# Mutating a minibinder against an Alloprevotella DUF4476 protein

The target was a DUF4476 domain-containing protein from Alloprevotella, possibly a single domain of it: MKKILFALMMLIPMEMMAQEIGKNTQDTIQAVTNTFDYVCETPAVVFYINPVLANSDKNPYTIWEKRVLTKTAEGQQEALRIAKLCPDLKVEGMTHYYVKQLFDVKKNRTKALAFYFFKDDTELGDKRFSAEAGWYDVQPETVTAMEMDFVKRAMGVE

The starting design was an 86-residue minibinder: MKKEDIVDAVQAILLNGSASGYLKNFEKDPDKVRFMGKAWFAVKDDPELQKTQKELLKVFYEDYSDEEIEALFEEFAEYYEEEEEE

This is the structural model for those sequences.
């Protein structure tokens, strides 16, 4: 009896972990952080993408990016620019942020839906945008073009 | 598309693109230039939305006066008008 109950309790935590929705935005994103693939680095930012789409296989695809500010003057300047673009938030001390993006592989365009700013494990704030605006075409030889190629490859639509 | 949505799109584009360094060469990205011109044209008669767009762009052109920022948007608007010609 006790051995059977113990075994069931051991299985329950695994199922709870698989079903648990994160308590804040980073906890939810971190459930997929181990799958973020390196894309490239600029002097200011290291870019990662998660091309695995949860529960969706239709275009446009919702994709998560992780952007890590470099520990350089360029990274610090980038954090300050972001803070100035979001004056209603206090995010100049951030270490990284996540971007929720739509990728339209048929029309070769993207838009950012939301930005979530963090200092280590502390959420500093978020900025969310209407899904009805902000599409722009992907330009060749850009970070976004590299990310579009990852999405196309991951979705098998090349 | 509502004017407010277009201004939101400007902010989203600037946030999304600032990290790549392409915003120092913003004028070299024709789709972003075209969109900024479209956004400026859409708010041409709305001083509050124009002010918001100028303040967003000034983040990348801190030494520019308001007049210089307006001139930059007018240059972007020329690209938008060229792309709409038939």
């Amino acid at each position: 009896m006790k051995k059977i109950l113990f075994a069931l309790m051991m299985l329950i935590p695994m199922e709870m972990m698989a079903q648990e929705i994160g308590k804040n935005t980073q906890d939810t994103i971190q459930a997929v952080t181990n799958t973020f693939d390196y894309v490239c680095e600029t002097p200011a930012v290291v870019f990662y993408i998660n091309p695995v789409l949860a529960n969706s296989d239709k275009n446009p695809y919702t994709i998560w990016e992780k952007r890590v500010l470099t520990k350089t003057a360029e990274g610090q300047q980038e954090a300050l620019r972001i803070a100035k673009l979001c004056p209603d938030l206090k995010v100049e001390g951030m270490t990284h942020y996540y971007v929720k993006q739509l990728f339209d592989v048929k029309k070769n365009r993207t838009k950012a839906l939301a930005f979530y700013f963090f200092k280590d494990d502390t959420e500093l704030g978020d900025k969310r945008f209407s899904a009805e605006a902000g599409w722009y075409d992907v330009q060749p030889e850009t970070v976004t073009a590299m990310e579009m190629d990852f999405v196309k490859r991951a979705m098998g639509v090349e | 598309m509502k004017k407010e949505d277009i201004v939101d799109a400007v902010q989203a584009i600037l946030l999304n693109g600032s990290a790549s360094g392409y915003l120092k060469n913003f004028e070299k990205d024709p789709d972003k230039v075209r969109f900024m011109g479209k956004a400026w044209f859409a708010v041409k008669d709305d001083p509050e939305l124009q002010k918001t767009q100028k303040e967003l762009l000034k983040v990348f052109y801190e030494d520019y006066s308001d007049e210089e920022i307006e001139a930059l948007f007018e240059e972007f608007a020329e690209y938008y008008e060229e792309e709409e010609e038939e």

The site combined a target helix bearing Glu78, Arg81, Ile82, Lys84 and Leu85, strands bearing Val45, Phe47, Arg67, Gln101, Phe115 and Phe129, and a loop running through Tyr136. The binder's first helix lay across this surface, with its second helix beside the loop and its third against the target helix.

All structures and effects on binding described here were computed, not measured. Each round was compared with the working design, the best one up to that point.

## Round 1: A19L and F35L

In the binder, Ala19 packed against target Val45, Phe47 and Glu78, while Phe35 grazed target Gly134. With leucine at both positions, the design ranked far lower and was set aside. No reliable bound arrangement emerged. Leucine may have been too large for alanine's niche, although neither mutation was tested alone.

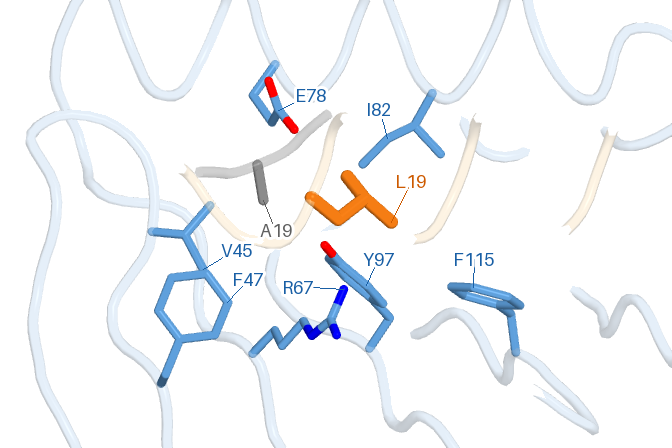
A19L near target Val45, Phe47 and Glu78, with the old side chain gray, the new one orange and target residues blue. These views use one predicted model apiece and draw its polar contacts as dashes; the discussion ignores those that don't recur across predictions.

## Round 2: G17W

Gly17, in the binder's first helix, had no lasting contact with the target. Tryptophan was predicted to strengthen binding, and G17W entered the working design. The new ring packed against target Tyr136, probably burying aromatic surface that glycine could not reach. Binder Ser18 also gained a hydrogen bond to target Arg81, though binder Asn16 gave up some contacts.

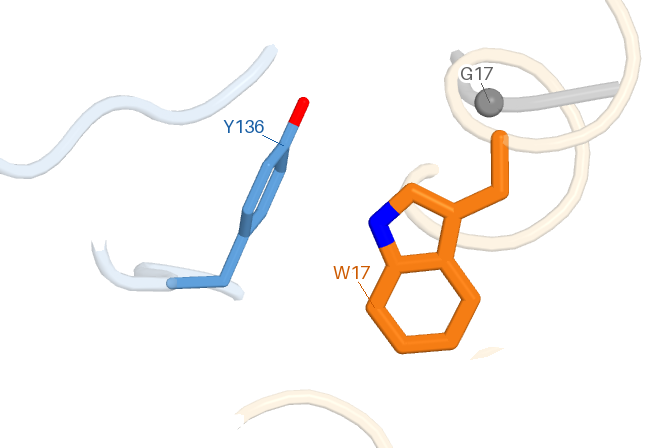
G17W beside target Tyr136.

## Round 3: N16G

Binder Asn16 hydrogen-bonded to target Arg67, Gln101 and Tyr136. The glycine variant underperformed in silico and was dropped. Gly16 only brushed target Arg67 and Phe115, and binder Trp17 lost its packing on Tyr136. An amide can both donate and accept hydrogen bonds, which likely suited this polar cluster.

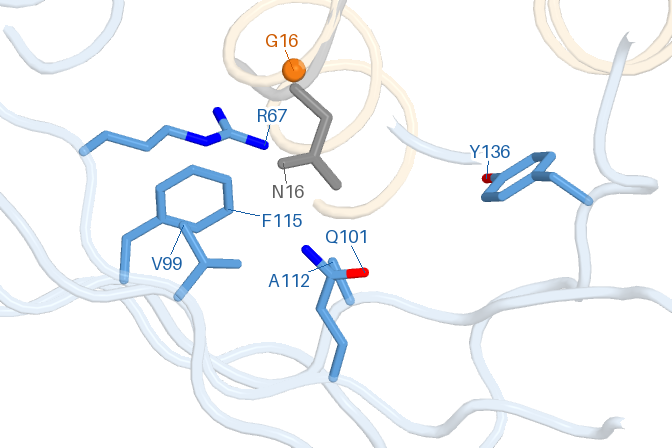
N16G among target Arg67, Gln101 and Tyr136.

## Round 4: K24I and K28E

Lys24 and Lys28 sat in a binder loop, neither in steady contact with the target. Together, the mutations gave a better predicted binder, and both were kept. Ile24 and Glu28 made no steady contact either, so the interface contacts did not explain the gain.

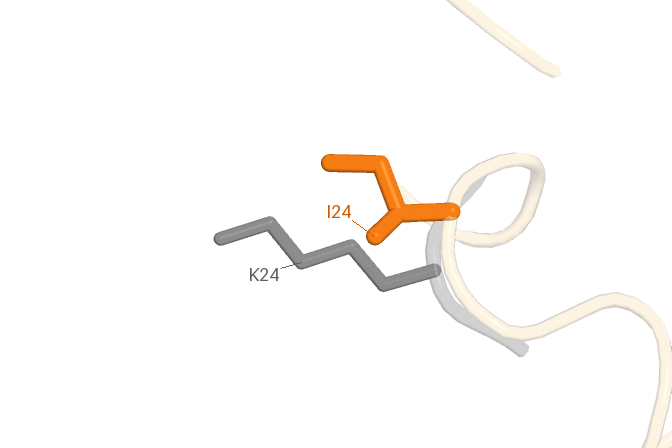
K24I, with no target residue close enough to be drawn.

## Round 5: L15A

Binder Leu15 nestled among target Ile82, Leu85, Cys86 and Phe115. Shortening it to alanine was predicted to weaken binding greatly, so leucine stayed. The complex could no longer be modelled with confidence, suggesting that a methyl group left this hydrophobic pocket too empty to anchor the helix.

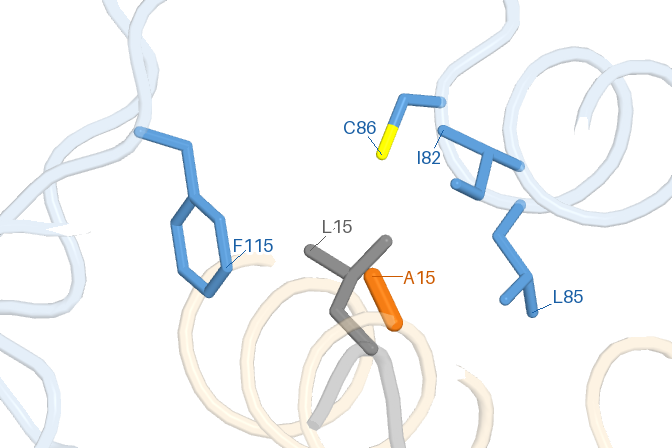
L15A amid target Ile82, Leu85, Cys86 and Phe115.

## Round 6: N16H

This time binder Asn16, the partner of target Arg67, Gln101 and Tyr136, became histidine. The design ranked lower and was not kept. His16 still hydrogen-bonded to Arg67 and Gln101 but missed Tyr136, and binder Ser18 lost its bond to target Arg81. Polarity alone seemed insufficient, and asparagine's size and geometry probably mattered too.

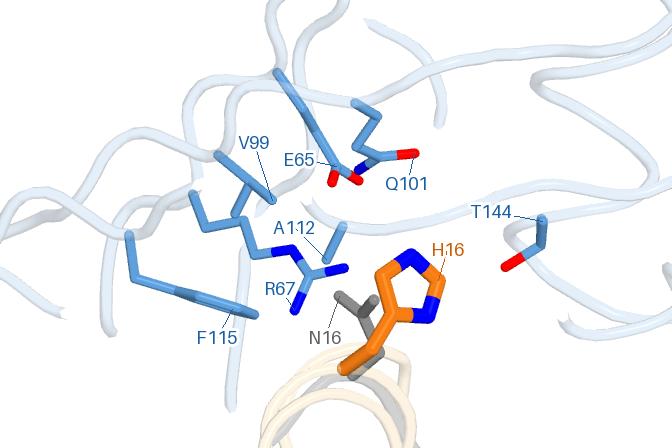
N16H near target Arg67 and Gln101.

## Round 7: Q11H and L15R

Binder Gln11 hydrogen-bonded to the backbone of target Leu85 and packed on target Phe129, while binder Leu15 filled the adjacent pocket. The double mutant was a far poorer predicted binder and was discarded. It found no dependable placement on the target. Burying a charge in a hydrophobic pocket is costly, making Arg15 a plausible cause, but His11 may have contributed.

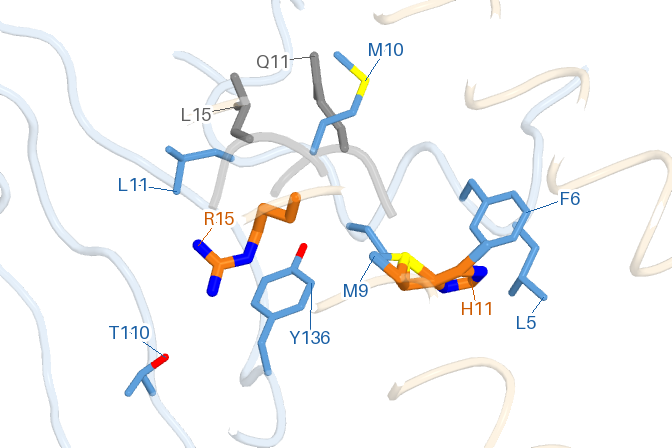
L15R and Q11H, drawn with target residues including Phe6, Met9, Met10 and Tyr136.

## Round 8: A12H

Binder Ala12 rested against target Phe129. Histidine was predicted to diminish binding sharply and was rejected. His12 touched both Phe129 and Tyr136, yet binder Asn16 lost its bond to target Gln101, and binder Trp17 came off Tyr136. The bulky ring apparently made its contact at its neighbors' expense.

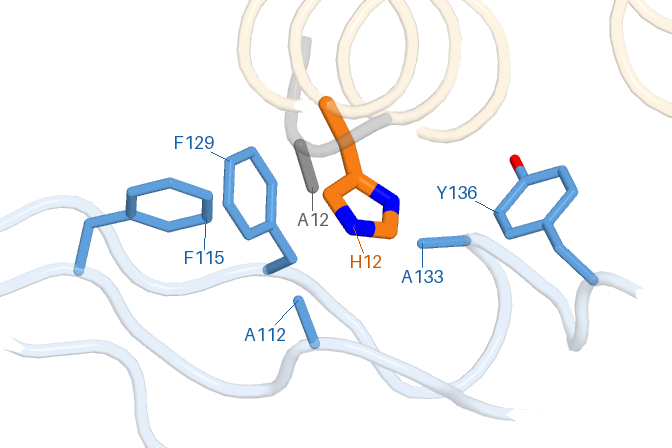
A12H near target Phe129 and Tyr136.

## Round 9: I13A and D29N

In the binder, Ile13 packed on target Gly134 and Tyr136, and the loop residue Asp29 skimmed target Gln139. The pair outperformed the working design in silico, and both mutations were carried forward.

Ala13 only grazed Tyr136, and Asn29 had no steady partner. However, binder Trp17 gained a hydrogen bond to Tyr136, binder Leu15 reached target Phe129, and the backbone of binder Asn16 bonded to target Arg67. Trimming Ile13 may have let the helix settle, though the credit could not be divided between the mutations.

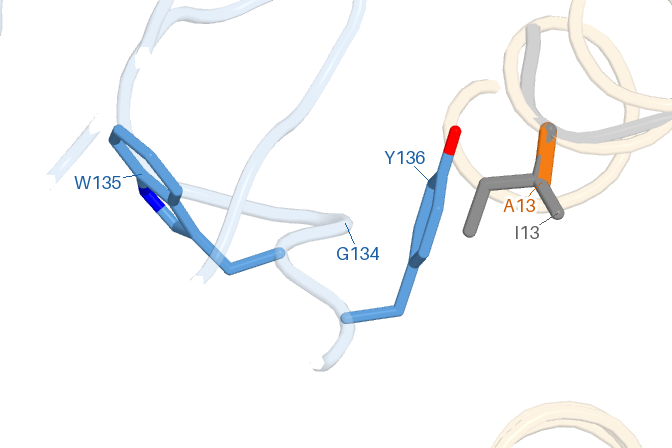
I13A beside target Gly134, Trp135 and Tyr136.

## Round 10: G21N and D31S

The binder's loop residue Gly21 had no steady target contact. Its Asp31, in the second helix, hydrogen-bonded to target Gln139 and packed against target Asp137 despite their like charges. The variant ranked much lower, leaving the working design unchanged.

Asn21 found no partner, while Ser31 bonded to Gln139 and the backbone of Asp137. Binder Asn16 and Trp17 both lost their hydrogen bonds to target Tyr136, which may have outweighed any relief of repulsion.

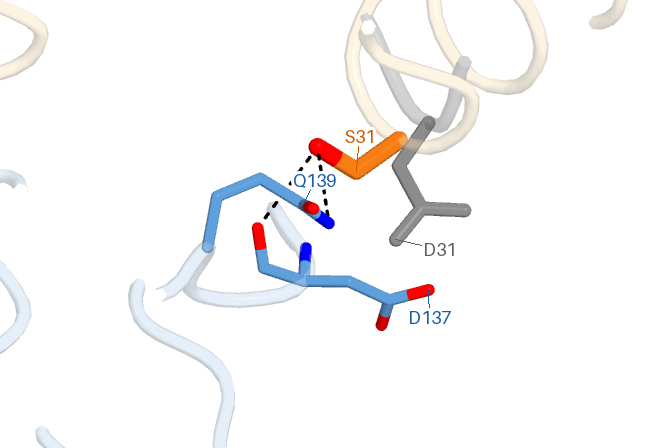
D31S beside target Asp137 and Gln139.

## Round 11: S20G and D31S

Binder Ser20 lightly touched target Thr42, Phe47 and Val143, and binder Asp31 lay against target Asp137 and Gln139. This combination underperformed badly in silico and was also dropped.

Gly20 made only glancing contacts, and Ser31 bonded to the Asp137 backbone but not to Gln139. The same hydrogen bonds to target Tyr136 disappeared again. That cast suspicion on the shared D31S, although it was never tested alone.

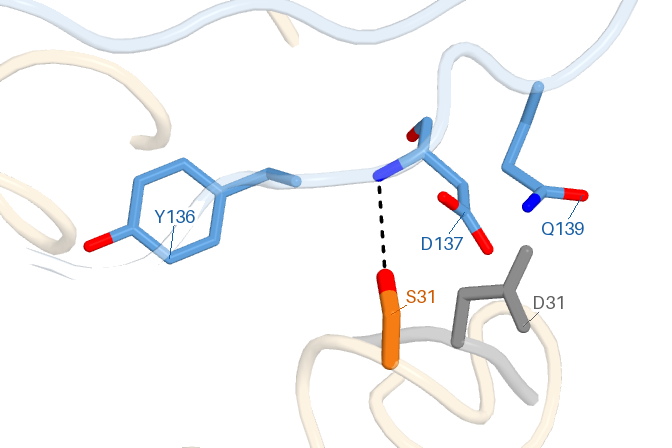
D31S near target Tyr136, Asp137 and Gln139.

## Round 12: A12V and N16G

Binder Ala12 sat on target Phe129, and binder Asn16 bonded to target Arg67, Gln101 and Tyr136. Mutating both was predicted to weaken binding severely, and neither change was kept. Val12 packed on target Ala112 and Phe129, but Gly16 made no hydrogen bonds, and binder Gln11 and Leu15 lost touch with Phe129. Crowding may have compounded the loss of the amide.

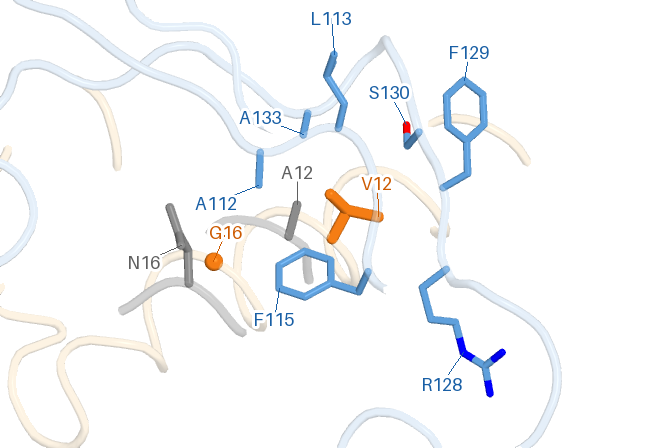
N16G and A12V, drawn with target Ala112, Phe115 and Phe129.

## Round 13: N29F and L56N

Binder Asn29 had no steady target contact, and Leu56, in the binder's third helix, just reached target Leu85. The result was a poorer predicted binder and was set aside. Phe29 packed on target Gln139 and Thr142, and Asn56 still grazed Leu85, so the contacts gave no clear reason. Asparagine, a weak helix former, may have unsettled the binder itself.

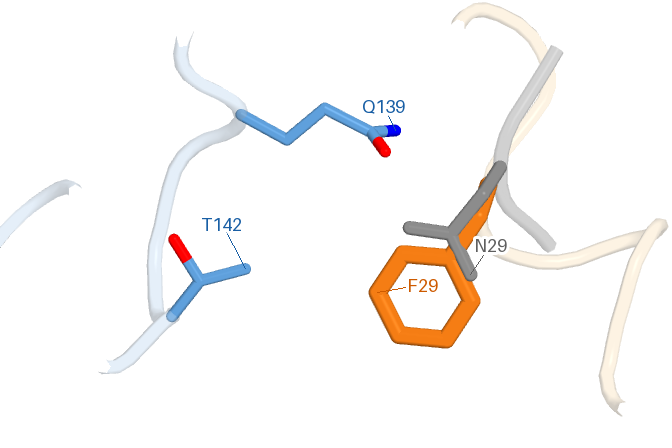
N29F beside target Gln139 and Thr142.

## Round 14: N16G and S20G

Binder Asn16 held its polar network, while binder Ser20 sat at the fringe of target Thr42, Phe47 and Val143. With glycine at both, the design ranked lower and was not adopted. Gly16 kept only a backbone bond to target Arg67, and Gly20 merely brushed Thr42. The missing amide was a likely cause, and the glycines may also have loosened the helix.

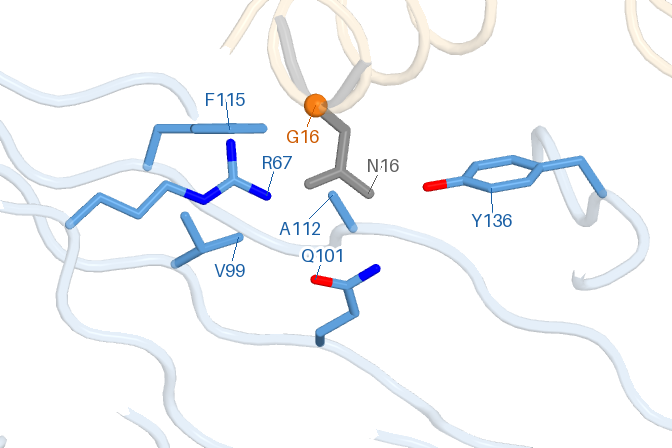
N16G near target Arg67, Gln101 and Tyr136.

## Round 15: A12V

Binder Ala12, against target Phe129, was now changed to valine alone. This was predicted to diminish binding, so alanine remained. Val12 still packed on Phe129, but binder Leu15 no longer did, and binder Asn16 lost its bond to target Gln101 and its backbone bond to target Arg67. As with histidine, extra bulk seemed to disturb the helix's seating.

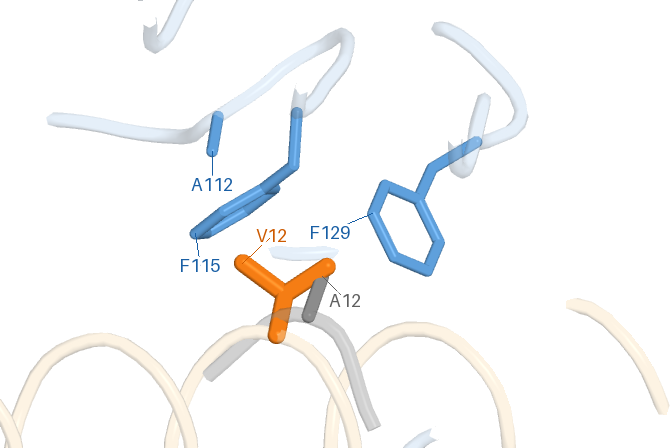
A12V near target Ala112, Phe115 and Phe129.

## The resulting design

The best design came from round 9 and carried I13A, G17W, K24I, K28E and D29N: MKKEDIVDAVQAALLNWSASGYLINFEENPDKVRFMGKAWFAVKDDPELQKTQKELLKVFYEDYSDEEIEALFEEFAEYYEEEEEE

It ranked far higher than the start, and its interface was predicted with confidence.

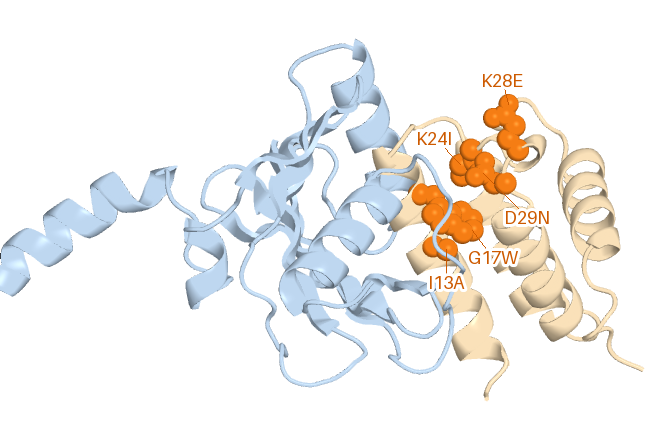
The whole final complex, with the target pale blue, the binder pale orange and side chains that differ from the start as orange spheres.

## What this target wants from a binder

The predictions favored an interface carried by the binder's first helix. Position 15 called for a sizable hydrophobic side chain, here leucine, against target Ile82, Leu85, Cys86 and Phe115. Position 16 did best as asparagine, bonding to target Arg67, Gln101 and Tyr136, and position 17 benefited from tryptophan on Tyr136. Alanine was favored at 12 and, on evidence from paired mutations only, at 13 and 19.

Binder Gln11 and Ser18 added hydrogen bonds to the target helix, where binder Val59 and Phe60 packed and binder Glu62 formed a salt bridge with target Lys84. These persisted in the final design, but none was tested individually.

The predictions argued against shrinking binder position 15, enlarging 12 or replacing Asn16. More tentatively, they discouraged a charge at 15 and serine in place of Asp31. New contacts generally did not pay when they came with the loss of the hydrogen bonds around Asn16 and Trp17.